# Mutating a minibinder against a DUF1905 protein

The starting design is a helical minibinder of 73 residues, modelled against a DUF1905 domain-containing protein from the Terrabacteria group. All structures and outcomes here come from computation, not from experiment.

Target sequence: MDTQRRFRTTVSVDQRGRTIVPIPFDPDEAWGAKPRHPVRGSVAGCSMRGTVEKQEDGPLVTLGPAWTQVPLRDGAEVEVVLEPEGPQRADLAPDIAAALDSEPDAATFFDSLAQFYRKAWLRWIDSTKRNPEQRPVPIAEMVRHLQEGRKERP

Starting design: QSYREQIREILRKAGPNLPVDVSEEELENAPPEAQKDLLQEIIDILAEGFFGTPEEDAELRERAKQLLEAVNQ

The predicted pose of the binder on its target:
Amino acid sequence: MDTQRRFRTTVSVDQRGRTIVPIPFDPDEAWGAKPRHPVRGSVAGCSMRGTVEKQEDGPLVTLGPAWTQVPLRDGAEVEVVLEPEGPQRADLAPDIAAALDSEPDAATFFDSLAQFYRKAWLRWIDSTKRNPEQRPVPIAEMVRHLQEGRKERP
Amino acid sequence: QSYREQIREILRKAGPNLPVDVSEEELENAPPEAQKDLLQEIIDILAEGFFGTPEEDAELRERAKQLLEAVNQ
């Protein structure tokens, strides 16, 4: 339910001026197993978007050299707030959410998809906005594809 | 050079921390509509974030826009 994580960590700054943000928890345990986790949030009160990557020394986020106007010092301790970048199941319209909730295997597969696949499904479903009575058809089709392990909309 | 190869090049230059969770295998198998959605996400992200220098991000964003136009044809 609550996917947000708030923590403090010590950042470093590399030779390119990128800020390295170590993550003190397992993102797979927090948000479900993925090779990497797109995230949004804040570091030292500055908004950011990035990806949690799993490295030998643990999970981290790397932020570009100009990610904020206020430079951080190497070794600074900062407050970090992160949550998964959407769309997540909690962000879905009620009819789509209900359809996935009724089919647990499809819901699990939806959660495993890269975000652009999830966005593509939602855009395709929403393309029925001029004829809302047809909306259950593409929703059912999505669920069927997901049950079959298929990522792509028709 | 295929559209998928050009998208891969953009992602490689932008870096692994771009908030896009596509795998290499997923990119290789992405159909045209998924390629369009991915490119639009890359364009939007590069407009908001600083993943390289501002000049590098702007160049990659423009390349992504041009490629999206090509895929739409």

The binder's loop from Pro16 to Val22 runs past target Thr51 and Pro38 toward Phe116. Its third helix lies against target Phe116, Tyr117 and Ala120, and Phe50 in the following loop meets target Ala66 and Trp67. Salt bridges join binder Glu26 to target Lys151, Glu33 to Arg153, Glu41 to Arg49 and Lys119, and Glu48 to Arg49.

Each step mutates the binder, beginning from the best design so far.

## Step 1: Positions 21, 22 and 50

Mutating Asp21 to Glu, Val22 to Leu and Phe50 to Thr is predicted to impair binding greatly. Originally, Asp21 pairs with target Lys34, Val22 touches target Phe116, and Phe50 rests on target Ala66 and Trp67. The variant cannot be placed reliably, so no single contact can be blamed. The starting design stays.

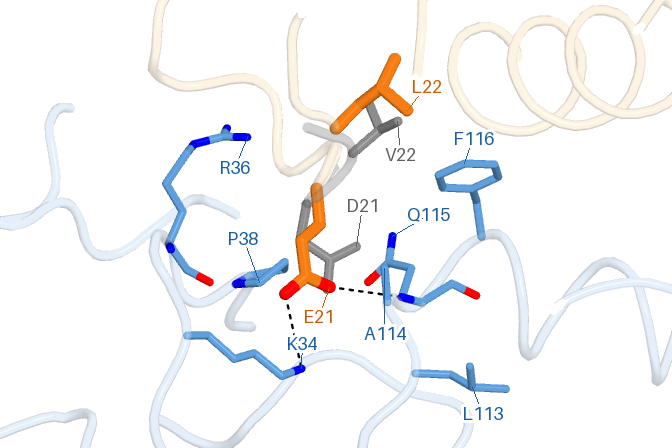
Asp21 to Glu and Val22 to Leu near target Lys34 and Phe116, with old side chains gray, new ones orange and target residues blue. In every panel, a dashed line is a polar contact in that particular model; some don't hold up in repeat predictions, and the text doesn't count them.

## Step 2: Position 37

With Asp37 changed to Ser, the variant scores below the starting design and is set aside. Both side chains touch target Ala120, and serine adds a hydrogen bond to the backbone of target Phe116. These contacts do not explain the decline.

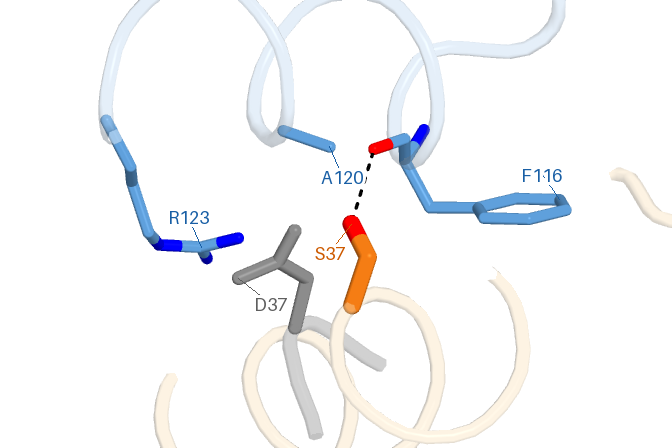
Asp37 to Ser near target Phe116, Ala120 and Arg123.

## Step 3: Positions 18 and 56

Leu18 to Glu with Glu56 to His gives an expected weaker binder, and neither is kept. Leu18 bonds to target Thr51 through its backbone, while Glu56 pairs with target Arg16. Histidine cannot supply that negative charge, which may matter, but the variant's placement is too uncertain to tell.

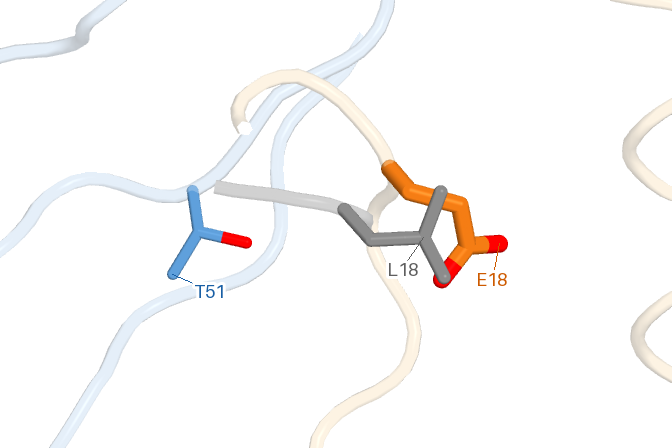
Leu18 to Glu beside target Thr51.

## Step 4: Positions 26 and 33

After Glu26 to Arg and Glu33 to Gln, the design is far less likely to bind, by the model. The glutamates pair with target Lys151 and Arg153, respectively, and the variant has no dependable binding position. Repulsion between the new arginine and the lysine is a plausible cause. The pair is dropped.

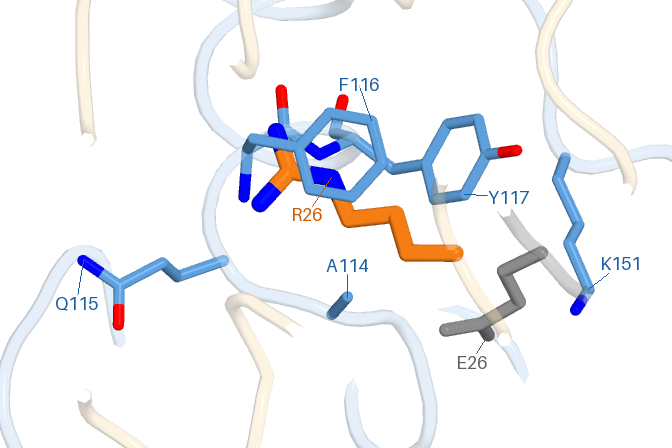
Glu26 to Arg, overlaid on the earlier pose, near target Tyr117 and Lys151.

## Step 5: Positions 18 and 50

Leu18 to Phe together with Phe50 to Gln is predicted to improve binding. Position 18 keeps its backbone hydrogen bond to target Thr51. Gln50 still lies against target Trp67, but gives up the contact with target Ala66 and a backbone bond to target Gly64. No new contact accounts for the gain, and both mutations are carried forward.

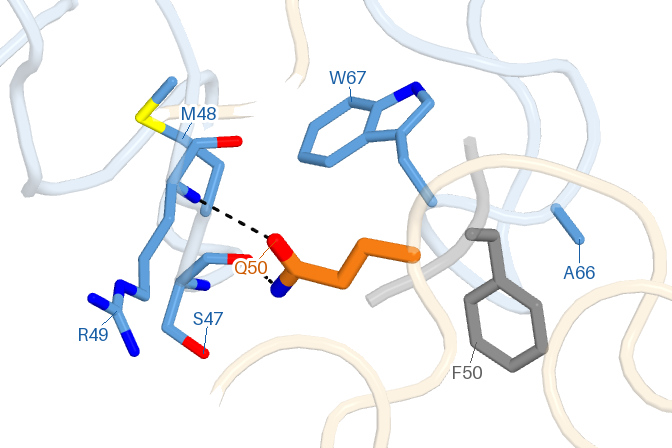
Phe50 to Gln near target Ala66 and Trp67.

## Step 6: Positions 34 and 50

Ala34 to Leu with Gln50 to Thr scores below the best design so far. Position 34 trades target Tyr117 for Phe116, while binder Val22 loses its own contact with that ring. Thr50 touches target Ala66 as well as Trp67. The larger leucine may disturb the packing, although threonine could equally be responsible. Neither is retained.

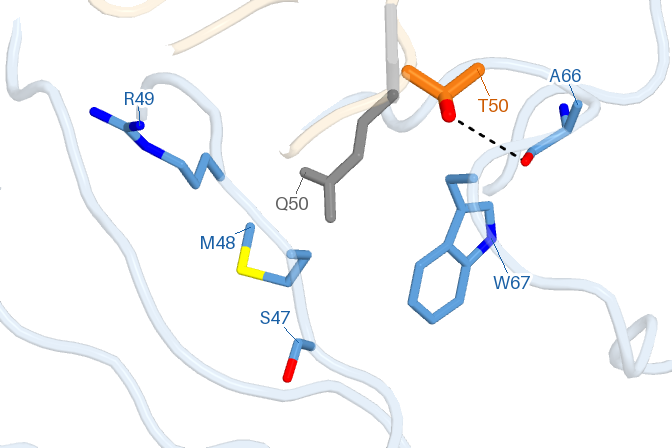
Gln50 to Thr near target Ala66 and Trp67.

## Step 7: Position 30

Changing Ala30 to Leu yields an expected stronger binder, and the mutation is kept. Alanine has no lasting target contact, and leucine only grazes target Tyr117. However, binder Glu26 now packs against that tyrosine and hydrogen-bonds to it. The benefit may therefore be indirect, outweighing contacts lost by binder Asp21, Val22 and Ala34.

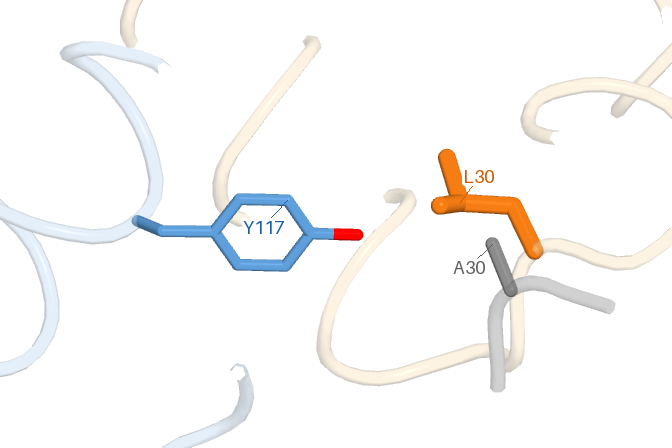
Ala30 to Leu beside target Tyr117.

## Step 8: Positions 22, 33 and 47

The combination of Val22 to Ile, Glu33 to Gln and Ala47 to Gly scores above the best design so far. The larger Ile22 restores packing against target Phe116. Gln33 rests against target Arg153 in place of a salt bridge, and position 47 still makes no stable contact. Binder Ala34 also regains target Tyr117. All three mutations go forward, their separate effects unknown.

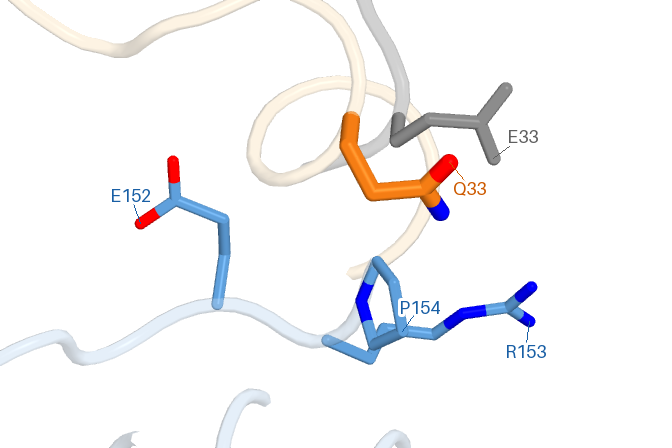
Glu33 to Gln near target Glu152, Arg153 and Pro154.

## Step 9: Positions 34 and 41

Ala34 to Glu with Glu41 to Arg is predicted to impair binding severely, and both are discarded. Ala34 fits against target Tyr117, while Glu41 engages target Gln115, Phe116 and Lys119. No reliable complex emerges for the variant. Arginine would probably repel the lysine, and glutamate may suit the small nonpolar contact poorly.

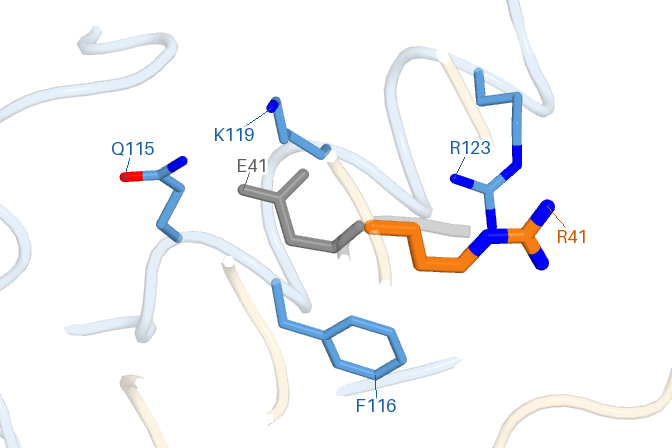
Glu41 to Arg near target Gln115, Phe116 and Lys119.

## Step 10: Positions 21 and 40

With Asp21 to Asn and Gln40 to Asp, the design is more likely to bind, by the model. Asn21 keeps the contact with target Pro38 and hydrogen-bonds to both the backbone and side chain of target Arg36. Its amide can donate hydrogen bonds, which a carboxylate cannot. Asp40 turns simple packing against target Arg123 into a salt bridge. Either change could explain the gain, and both are adopted.

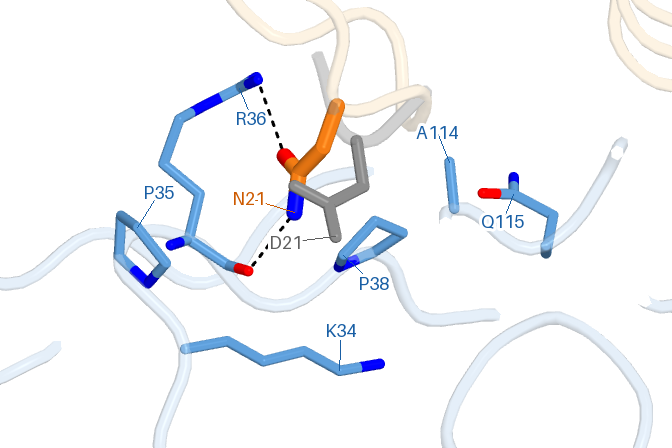
Asp21 to Asn near target Arg36 and Pro38.

## Step 11: Positions 21 and 37

Asn21 to Asp with Asp37 to Ser scores far below the best design so far. Asp21 pairs with target Lys34 but loses the hydrogen bonds to target Arg36. Ser37 gives up the salt bridge that aspartate now makes with target Arg123, along with most of its packing. Both losses may contribute, and the variant is dropped.

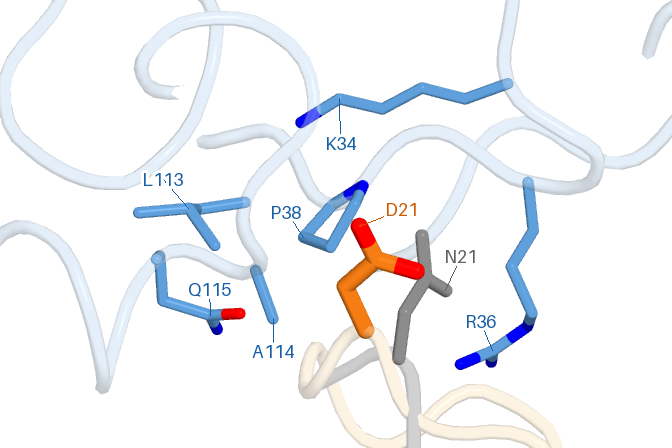
Asn21 to Asp near target Lys34, Arg36 and Pro38.

## Step 12: Position 51

Mutating Phe51 to His is expected to make a weaker binder. Phenylalanine lies against target Arg49, whereas histidine hardly reaches it. The larger, less polar ring probably offers arginine a better packing surface, so Phe51 stays.

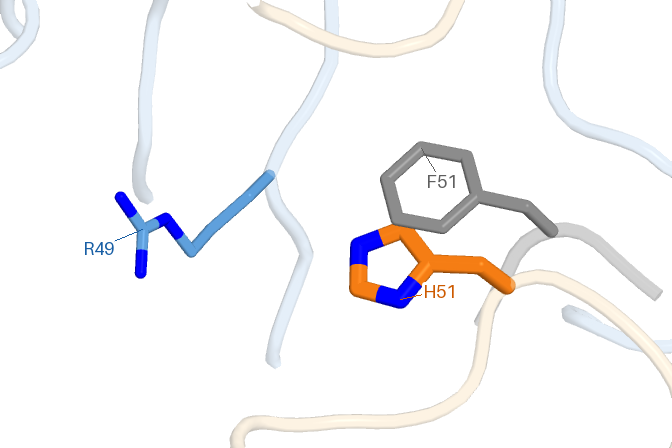
Phe51 to His beside target Arg49.

## Step 13: Positions 30 and 48

Leu30 to Ser with Glu48 to Arg leaves the design much less likely to bind, by the model. Glu48 bridges target Arg40 and Arg49, so arginine here would face like charges. Serine also removes the leucine favored in step 7. The variant has no trustworthy placement to test either explanation, and it is abandoned.

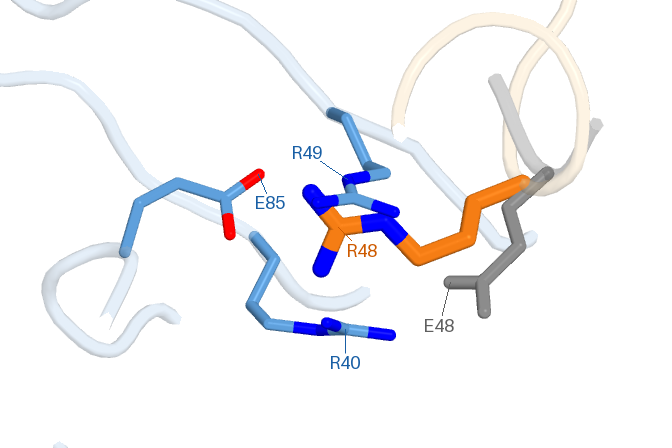
Glu48 to Arg, overlaid on the earlier pose, near target Arg40 and Arg49.

## Step 14: Positions 17 and 48

Asn17 to Ala with Glu48 to Asp leaves predicted binding about the same. Ala17 keeps the backbone bond to target Thr51 but loses contact with target Thr62. Asp48 still bridges target Arg40 and Arg49, suggesting that charge matters more than length here. Without a gain, neither mutation is kept.

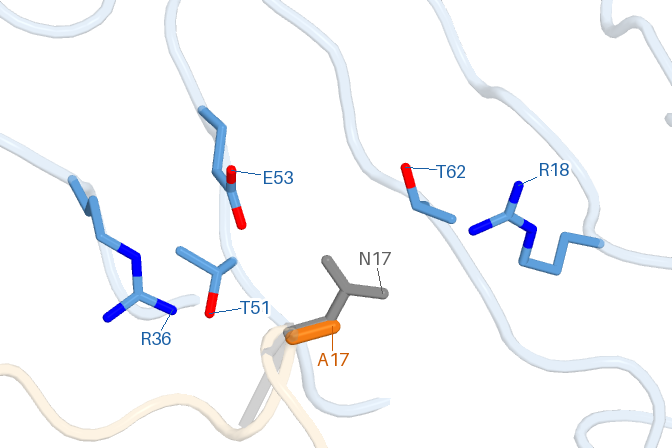
Asn17 to Ala near target Thr51 and Thr62.

## Step 15: Positions 19 and 37

Pro19 to Ala and Asp37 to Tyr together give a far weaker expected binder. Proline nestles against target Pro38, Arg49 and Gly50, while alanine touches only the glycine. Neighboring backbone bonds to target Arg36 and Thr51 also disappear, perhaps because proline holds the loop in shape. Tyr37 loses the contacts with target Arg123 and Arg153, so the cause may be shared. Both are rejected.

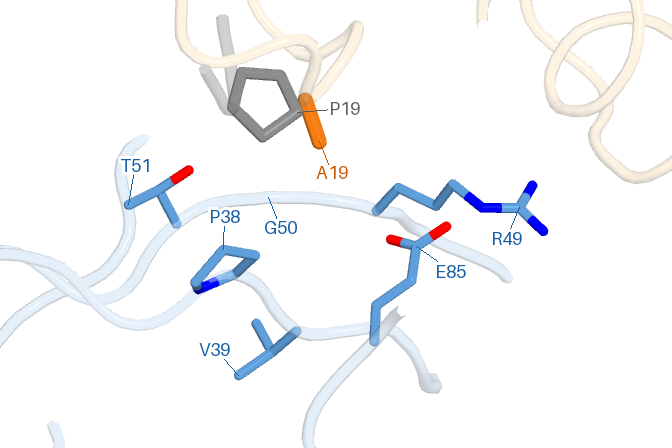
Pro19 to Ala near target Pro38, Arg49 and Gly50.

## Step 16: Position 26

Glu26 to Thr is predicted to impair binding sharply. Glutamate hydrogen-bonds to target Tyr117 and pairs with target Lys151, whereas the short, neutral threonine holds neither. The binder shifts, and its Phe18 loses backbone bonds to target Arg36 and Thr51. Glu26 thus appears to anchor more than its own surroundings, and it stays.

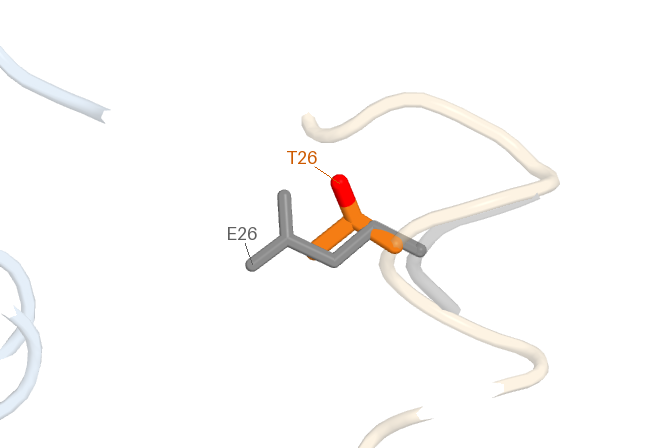
Glu26 to Thr, with the old binder overlaid on the new pose and no target residue near enough to draw.

## Step 17: Positions 33 and 37

Gln33 to Asn with Asp37 to Asn scores about level with the best design so far and is not adopted. Asn33 loses contact with target Arg153, while Asn37 replaces the salt bridge to target Arg123 with a hydrogen bond. A neutral polar group of aspartate's size seems sufficient at position 37, at least in this pairing.

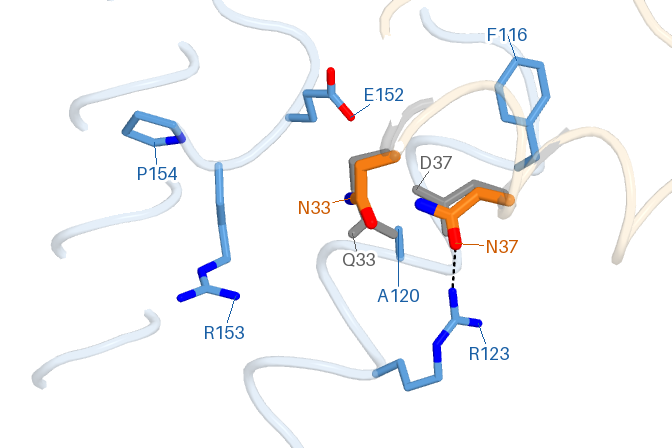
Asp37 to Asn and Gln33 to Asn near target Arg123, Glu152 and Arg153.

## Step 18: Positions 21 and 33

Reverting Asn21 to Asp and Gln33 to Glu is predicted to impair binding, and neither is kept. Glu33 regains its salt bridge with target Arg153, but Asp21 only brushes target Arg36. As in step 11, losing asparagine's hydrogen bonds is a plausible cause, though it is not isolated.

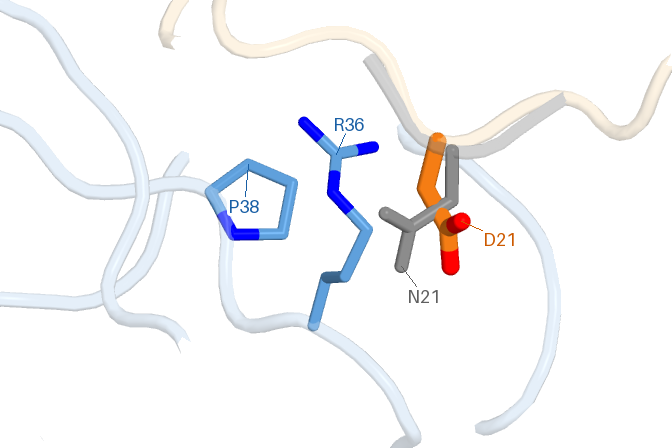
Asn21 to Asp near target Arg36 and Pro38.

## The resulting design

The best design overall comes from step 10 and scores far above the start. It carries Leu18 to Phe, Asp21 to Asn, Val22 to Ile, Ala30 to Leu, Glu33 to Gln, Gln40 to Asp, Ala47 to Gly and Phe50 to Gln, and its interface is predicted with confidence.

Final sequence: QSYREQIREILRKAGPNFPVNISEEELENLPPQAQKDLLDEIIDILGEGQFGTPEEDAELRERAKQLLEAVNQ

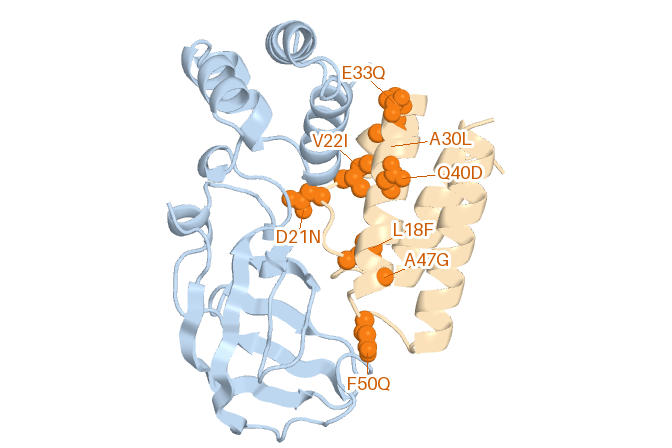
The final complex, with the target pale blue, the binder pale orange and side chains that differ from the start as orange spheres.

## What this target wants

The predictions favor acidic side chains facing the target's basic residues. The clearest case is binder Glu26, which meets target Lys151 and Tyr117. Combined mutations also support Glu41 near target Lys119 and Arg49, Glu or Asp at position 48 near target Arg40 and Arg49, and possibly Asp40 near target Arg123. Charge is not needed everywhere: the favored design has neutral Asn21 at target Arg36 and Gln33 at target Arg153, and position 37 appears to accept Asp or Asn.

For packing, the predictions favor Phe51 against target Arg49 and Leu30 near target Tyr117. With less certainty, they favor a small Ala34, Phe18 together with Gln50, and Pro19 in the loop whose backbone bonds to target Arg36 and Thr51.

The changes they disfavor include Thr at binder position 26, Ser at 37 and His at 51. Arginine at 26, 41 or 48 is also best avoided: although never tried alone, each of these charge reversals accompanies a large loss in predicted binding.